# Reading an antibody interface on ARHGAP6

An arginine on a loop of human Rho GTPase-activating protein 6 (ARHGAP6) marks this binding site, where the starting antibody Fv meets it with two aromatic rings and an aspartate. The structures and binding effects described here may be plausible, but all are computed and none is measured.

Target: LSLNPIYRQVPRLVDSCCQHLEKHGLQTVGIFRVGSSKKRVRQLREEFDRGIDVSLEEEHSVHDVAALLKEFLRDMPDPLLTRELYTAFINTLLLEPEEQLGTLQLLIYLLPPCNCDTLHRLLQFLSIVARHADDNISKDGQEVTGNKMTSLNLATIFGPNLLHKQKSSDKEFSVQSSARAEESTAIIAVVQKMIENYEALF

Starting antibody: VH: EVQLVQSGAEVKKPGESLKISCKGSGYSFTNYWIGWVRQMPGKGLEWMGIIYPGDSYTRYSPSFQGQVTISADKSISTAYLQWSSLKASDTAMYYCARTPYDEYSSYWFDYWGQGTLVTVSS VL: QSVLTQPPSVSGAPGQRVTISCTGSSSNIGAGYDVHWYQQLPGTAPKLLIYGNSNRPSGVPDRFSGSKSGTSASLAITGLQSEDEADYYCQSYDSSLSAYVFGGGTKLTVL

Here is the predicted structure of the unmutated complex.
């Protein structure tokens, strides 16, 4: 039950990356924070951009696929949560706690349909990653190391790429200012709440 | 004007604990990784691990996993490297260094602290 | 224990060109991971010299250059000056070790 037909307006790259990581990356320690090959990631991105029928297989490194997903979201012309709704999303943190979730639901409803579908797919995926963060014991009695990526860790990684006032650039990712640091904190908090409350938002 | 200022030299005996510090200034402390690098006398550089102070996520080199603890206190823009029980073989220079975030986790260290010399002898 | 091999030393006269190699394997440089270079002057902390294979940070003269091909990388220094006498380290990621690794270092002597 990895994909629901109601996600029709999800970019193939996003859906393919999420599927691959759900299958191969849920037990990978530090997924999204381990080194990847910039060359291989750029080659995969070019194949998706050309509309080539790209199939992500087991030989594709989960770290390369993780980087591809992050790069795609960073490079969107308008961030997934939109510049138009930036202030509205940030200001949900100023509401009483019992009102925050309902307000997030309304804001998500206001997104363009493809953004909403993509966010749905992404948050479903991120919530699954977070649920596999902790160590556990399998049915066979073997220790299974968790991926160590909490909802806070995932929001820290994805938040700035999903919600920001300025279009991403190489300059912004190389040097960060104090104003962007404060912006990132609020953005991270909003996205963390979305990951943790995924089922209630959709 | 980015600076990483480390705590002063330490002379310790085997079995003692130690916590050394690295204070960052002139940049957004929580948005850059802090790495720790060991240099044993007359030897090269060894990556020990990194921390992202924004969410406290840490990652250790397998060679140092379980040997040290890396932590940060973002309220005072300071990262730490800690031993619970020092050994003579821990005698080395220890550097902290900053690395920008990127999507590829490439970790290049653009600014370095001055180093903290730790001497462990009986 | 470094999987990145550098010559222990190189030398050159003032004004000459020297190169310092960094030889890796299919699990690091050969897997497409970036190579970074650091200069460590005697008694000082390392300083970033080259990142992302060939990029110079602000303040590093263009007589320092980096390149990567196959499983190896190279640092070139042209117009050698006496203040270039230092230890030089390469760095990359190794997937088999799951670790960021430095080369063993190269001592540059200016004759």
């Amino acid at each position: 039950l990895s994909l629901n037909p109601i996600y029709r307006q999800v970019p193939r790259l996003v859906d393919s990356c999420c599927q691959h990581l759900e299958k191969h990356g849920l037990q990978t320690v530090g997924i999204f924070r381990v080194g990847s090959s910039k060359k291989r990631v750029r080659q995969l991105r070019e194949e998706f951009d050309r509309g080539i029928d790209v199939s992500l297989e087991e030989e594709h490194s989960v770290h390369d696929v993780a980087a591809l997903l992050k790069e795609f979201l960073r490079d969107m012309p308008d961030p997934l949560l939109t510049r138009e709704l930036y202030t509205a999303f940030i200001n949900t943190l100023l509401l009483e706690p019992e009102e925050q979730l309902g307000t997030l639901q309304l804001l998500i409803y206001l997104l363009p349909p493809c953004n909403c579908d993509t966010l749905h797919r992404l948050l479903q995926f991120l919530s699954i990653v977070a649920r596999h963060a902790d160590d556990n014991i399998s049915k066979d009695g073997q220790e299974v190391t968790g991926n160590k990526m909490t909802s806070l860790n995932l929001a820290t990684i994805f938040g700035p790429n999903l919600l920001h006032k300025q279009k991403s650039s190489d300059k912004e990712f190389s040097v960060q200012s104090s104003a962007r640091a404060e912006e990132s904190t609020a953005i991270i908090a909003v996205v963390q709440k979305m990951i943790e409350n995924y089922e209630a938002l959709f | 004007e980015v600076q990483l200022v480390q705590s002063g030299a330490e002379v310790k005996k085997p079995g003692e604990s130690l916590k050394i510090s690295c204070k960052g200034s002139g940049y957004s402390f929580t948005n850059y990784w802090i790495g720790w690098v060991r240099q044993m006398p007359g030897k090269g550089l060894e990556w020990m691990g990194i921390i992202y102070p924004g969410d406290s996520y840490t990652r250790y080199s397998p060679s140092f996993q379980g040997q040290v603890t890396i932590s940060a206190d973002k309220s005072i823009s300071t990262a730490y490297l800690q031993w619970s029980s020092l050994k003579a073989s821990d005698t080395a220079m220890y550097y902290c260094a900053r690395t920008p975030y990127d999507e590829y986790s490439s970790y290049w260290f653009d600014y370095w602290g001055q180093g903290t010399l730790v001497t462990v002898s009986s | 224990q470094s999987v990145l091999t550098q010559p222990p030393s190189v030398s050159g006269a003032p004004g000459q060109r020297v190169t310092i190699s960094c030889t890796g394997s299919s699990s690091n440089i050969g897997a497409g991971y970036d190579v970074h270079w650091y200069q460590q002057l005697p008694g000082t902390a390392p300083k970033l010299l080259i990142y992302g294979n060939s990029n110079r940070p602000s303040g590093v003269p263009d007589r320092f250059s980096g390149s990567k091909s196959g499983t190896s990388a190279s640092l070139a220094i042209t117009g050698l000056q006496s203040e270039d006498e230092a230890d030089y380290y390469c760095q990359s990621y190794d997937s088999s070790l799951s670790a960021y690794v430095f080369g063993g270092g190269t001592k540059l002597t200016v004759l």

H: and L: mark the antibody's heavy and light chains; unprefixed residues belong to the target. Numbering is sequential along each chain, with no antibody scheme applied.

That arginine, R33, lies against H:W33 and H:Y57 and pairs with H:D55. CDR-H3 reaches K70, E71 and R74, while the light chain lines the loop from V34 to S37.

## Around the V34–S37 loop

Q: H:S106, in CDR-H3, has no stable target contact. Is S to N at position H:106 likely to hurt the interaction?

A: No, predicted binding stays about the same. The asparagine hydrogen-bonds to the S36 backbone, but H:Y107 loses its bond to R33, perhaps cancelling the gain. The start remains the running best.

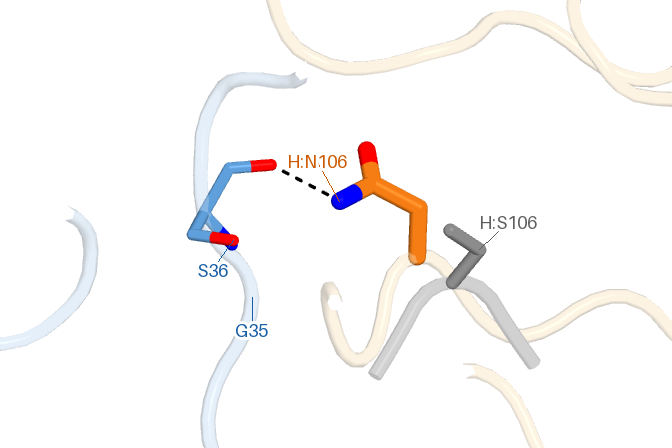
S to N at position H:106 near G35 and S36, with the old side chain gray, the new one orange and target residues blue. Only one of the repeated predictions is pictured each time, with dashes for its possible hydrogen bonds; a bond that most other predictions lack is treated as absent in the text.

Q: P to S at position H:100, G to D at position L:52 and S to D at position L:95 replace CDR residues without steady contacts. Keep or toss?

A: Toss; modelled binding worsens. L:D95 forms a salt bridge with R40, the other two stay unengaged, and H:N31 leaves A181. These contacts identify no clear culprit.

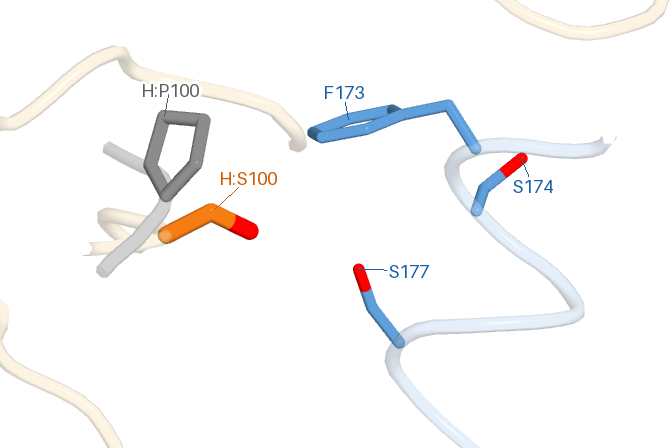
P to S at position H:100, with F173, S174 and S177.

Q: L:Y93, in CDR-L3, rests against V34 and G35. Is Y to L at position L:93 an upgrade or a downgrade?

A: Neither; it is a predicted sideways move, and tyrosine stays. Leucine retains only the G35 contact, suggesting that the ring is dispensable.

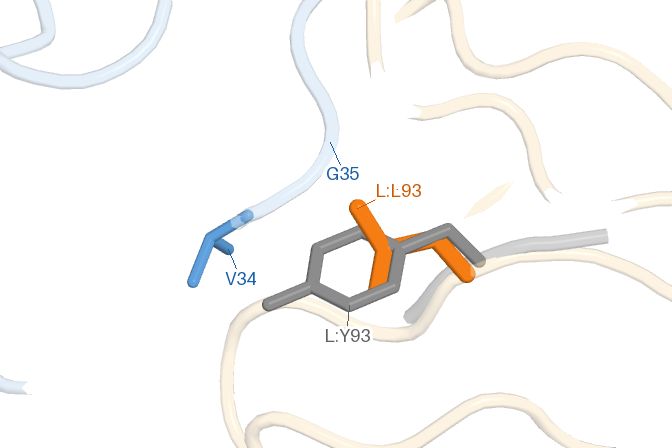
Y to L at position L:93, beside V34 and G35.

Q: H:S105 touches V34, the L:A31 backbone bonds to S37 and R40, and L:S95 is unengaged. Are S to D at position H:105, A to E at position L:31 and S to D at position L:95 likely to make the binder stickier?

A: No, it is predicted to be far less sticky, so none is kept. The pose shifts, H:D105 merely grazes G35, S36 and K38, L:E31 keeps only the R40 bond, and L:D95 finds no partner. The added charges may lose water without gaining salt bridges.

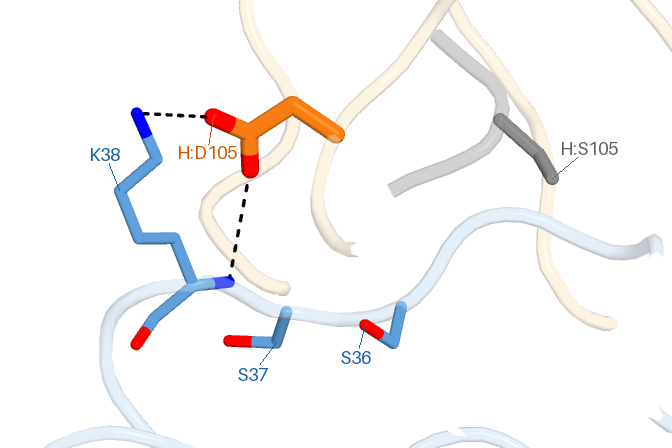
S to D at position H:105 near S36, S37 and K38, with the old binder laid onto the new pose.

Q: H:D102 brushes K70, and H:S105 touches V34. Claim: D to S at position H:102 with S to E at position H:105 binds about as well as the running best. True or false?

A: False; computed binding is far worse, and both are dropped. H:S102 loses contact, H:E105 only skims the loop, and H:Y104 loses its S36 backbone bond and V41 packing. CDR-H3 may be poorly seated.

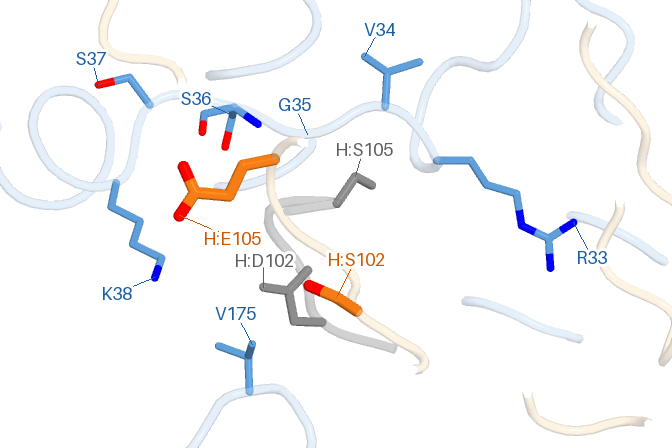
S to E at position H:105 and D to S at position H:102, with R33 through K38 and V175.

Q: H:S106 still lacks a steady partner. Is this binder improved by S to G at position H:106?

A: Slightly, the prediction suggests, making this the running best. Glycine holds no contact itself, but the pose shifts, bringing H:Y101 against R33 and H:R59 against V29. Added backbone freedom may allow this.

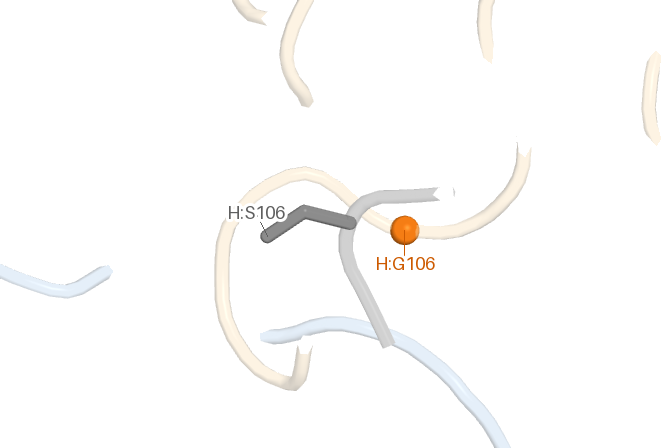
S to G at position H:106, with no target residue close enough to draw.

## K70 and the surface around A181

Q: Neither H:S105 nor H:G106 now holds a contact. Are S to E at position H:105 and G to S at position H:106 likely to hurt the interaction?

A: Yes, predicted binding worsens, so the glycine design stays. In a shifted pose, H:E105 meets R33 and V34 and pairs with K70, while H:S106 grazes K38. Losing glycine's flexibility, or the bond from H:D55 to T156, may outweigh the salt bridge.

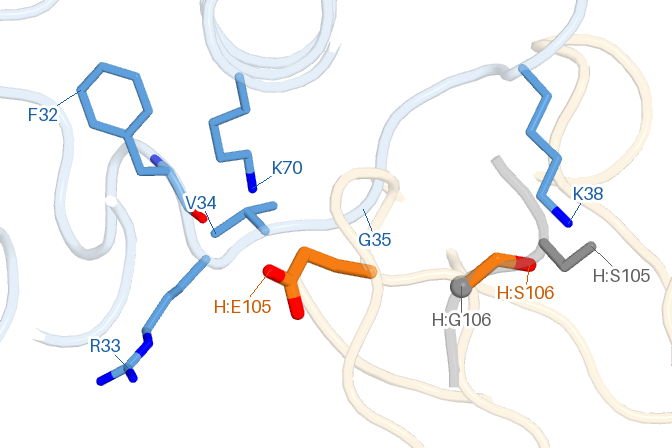
S to E at position H:105 and G to S at position H:106 near R33, V34, K38 and K70, with the old binder laid onto the new pose.

Q: H:N31, in CDR-H1, brushes A181, while H:P100, H:S105 and H:G106 are unengaged. N to T at position H:31, P to S at position H:100, S to E at position H:105 and G to H at position H:106: keep or toss?

A: Keep; modelled binding improves, and all four enter the running best. The pose shifts, H:T31 meets A181 and E182, and H:S100 grazes S178. H:E105 lies along F32, R33 and V34 and pairs with K70, while H:H106 bonds to the S36 backbone and rests on K38. Glutamate's value seems to depend on its neighbours, though no substitution can be credited alone.

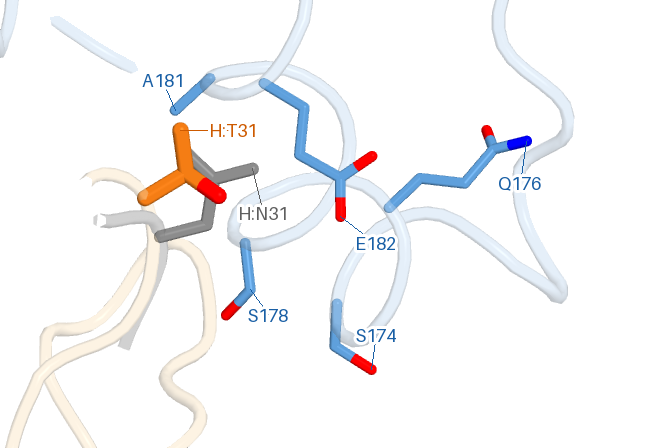
N to T at position H:31, with S178, A181 and E182.

Q: H:Y32 leans on S178, and L:S95 has no partner. Is Y to H at position H:32 with S to D at position L:95 an upgrade or a downgrade?

A: Neither, by prediction, and the running best stands. L:D95 pairs with R40, but the smaller H:H32 hardly reaches S178, so gain and loss may balance.

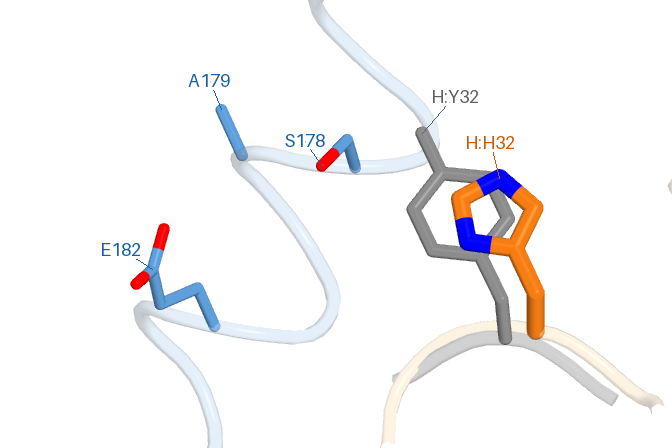
Y to H at position H:32, near S178, A179 and E182.

Q: H:T31 contacts A181 and E182, H:H106 engages S36 and K38, and L:S95 is free. Are T to D at position H:31, H to S at position H:106 and S to D at position L:95 likely to make the binder stickier?

A: No, weaker binding is expected, and they are discarded. L:D95 pairs with R40, but H:D31 only skims S177 and A181, and H:S106 lets go. Losing histidine's contacts or placing an acid near E182 could be responsible.

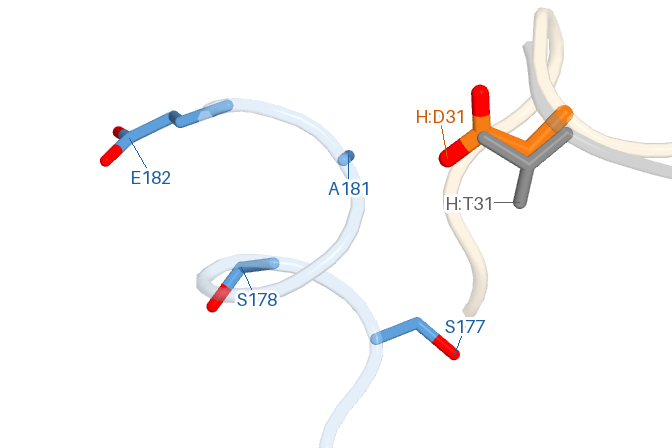
T to D at position H:31, with S177, S178, A181 and E182.

## The K70–R74 helix and CDR-L3

Q: H:Y32 touches S178, H:E103 touches R74, and L:S98 is unengaged. Claim: Y to H at position H:32, E to L at position H:103 and S to F at position L:98 leave binding about equal. True or false?

A: True, as modelled, so none is adopted. H:L103 spreads across K70, E71 and R74 with a backbone bond to K70, and L:F98 reaches V34. H:H32 loses S178, possibly offsetting the added packing.

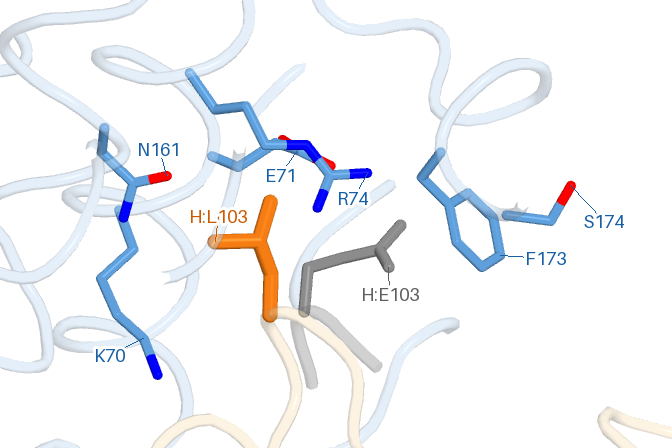
E to L at position H:103, facing K70, E71 and R74.

Q: H:T31 contacts A181 and E182, H:E103 touches R74, and L:S98 is free. Is this binder improved by T to N at position H:31, E to I at position H:103 and S to Y at position L:98?

A: It appears so; predicted binding improves, giving a new running best. H:I103 covers K70, E71 and R74 and bonds to K70 through its backbone, L:Y98 meets V34, and H:N31 only brushes R180, A181 and S184. Nonpolar packing may help, but the previous trial made similar contacts, so they do not fully explain the difference.

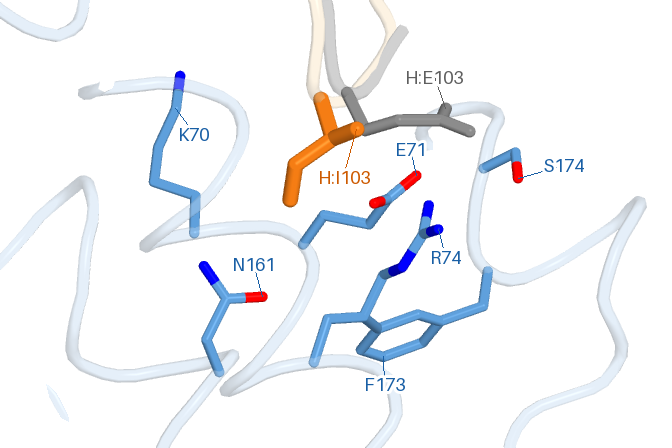
E to I at position H:103, facing K70, E71 and R74.

Q: H:I103 lies across K70, E71 and R74, and L:S95 has no partner. Are I to E at position H:103 and S to D at position L:95 likely to hurt the interaction?

A: Yes, computed binding worsens, and neither is kept. H:E103 touches the same residues and adds a salt bridge with R74, while L:D95 only grazes R40. The carbon stems of these helix side chains may suit isoleucine better, although the aspartate could share the blame.

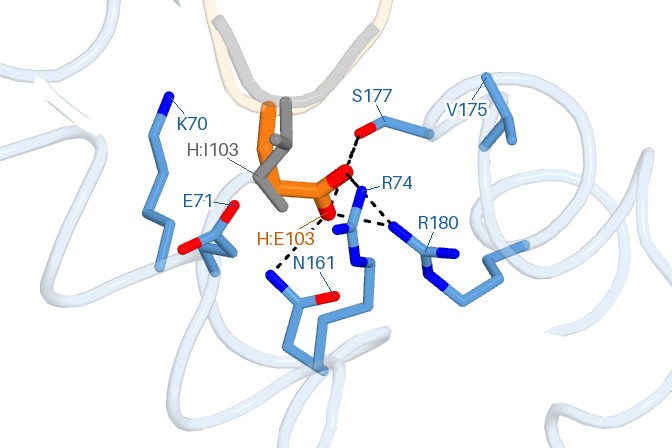
I to E at position H:103, with K70, E71, R74 and S177.

Q: H:I103 covers that helix, H:H106 bonds to S36, and L:S95 is free. I to E at position H:103, H to S at position H:106 and S to D at position L:95: keep or toss?

A: Toss; predicted binding worsens. H:E103 pairs with R74 and bonds to S177, but H:S106 loses S36, L:D95 scarcely reaches R40, and L:G32 loses its backbone bond with K38. The new polar contacts apparently fail to compensate.

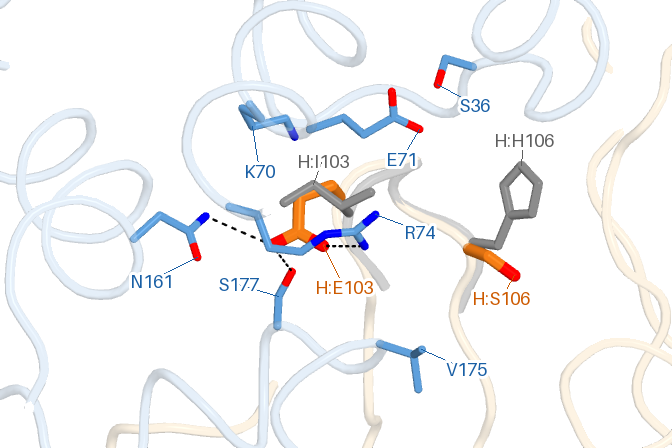
I to E at position H:103 and H to S at position H:106, with S36, K70, R74 and S177.

## The whole interface

The best design comes from the twelfth trial and is predicted to bind far better than the start. It carries H:S100, H:I103, H:E105, H:H106 and L:Y98, with H:N31 restored.

Final antibody: VH: EVQLVQSGAEVKKPGESLKISCKGSGYSFTNYWIGWVRQMPGKGLEWMGIIYPGDSYTRYSPSFQGQVTISADKSISTAYLQWSSLKASDTAMYYCARTSYDIYEHYWFDYWGQGTLVTVSS VL: QSVLTQPPSVSGAPGQRVTISCTGSSSNIGAGYDVHWYQQLPGTAPKLLIYGNSNRPSGVPDRFSGSKSGTSASLAITGLQSEDEADYYCQSYDSSLYAYVFGGGTKLTVL

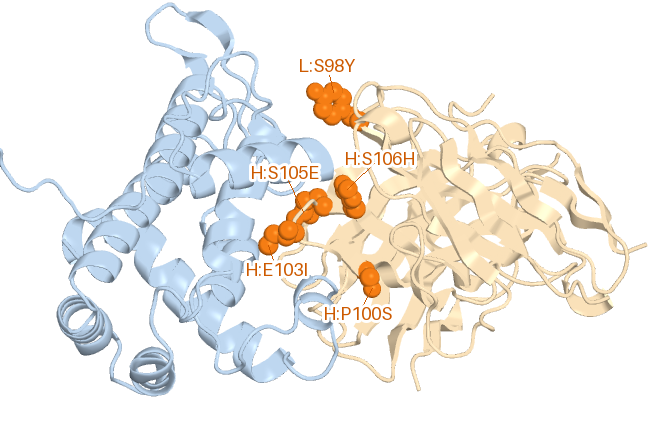
The final complex, with the target pale blue, the binder pale orange and side chains that differ from the start as orange spheres.

The predictions favor a binder that surrounds R33 with aromatics and an acid, as H:W33, H:Y57 and H:D55 do, and engages S36 and E71 through H:Y104. These positions are never varied, so their case rests on contacts alone.

Among the varied positions, the favored combination has isoleucine at H:103 against the helix, glutamate at H:105 reaching K70, histidine at H:106 bonding to the S36 backbone, and tyrosine at L:98 over V34. These arrive in groups, so their separate contributions are uncertain. L:93 tolerates either tyrosine or leucine.

The predictions discourage adding acids simply because the site is rich in lysine and arginine. Aspartate at L:95 never appears in an improved design, even when it pairs with R40, and every design with an acid at H:105 beside serine at H:106 falls behind the running best.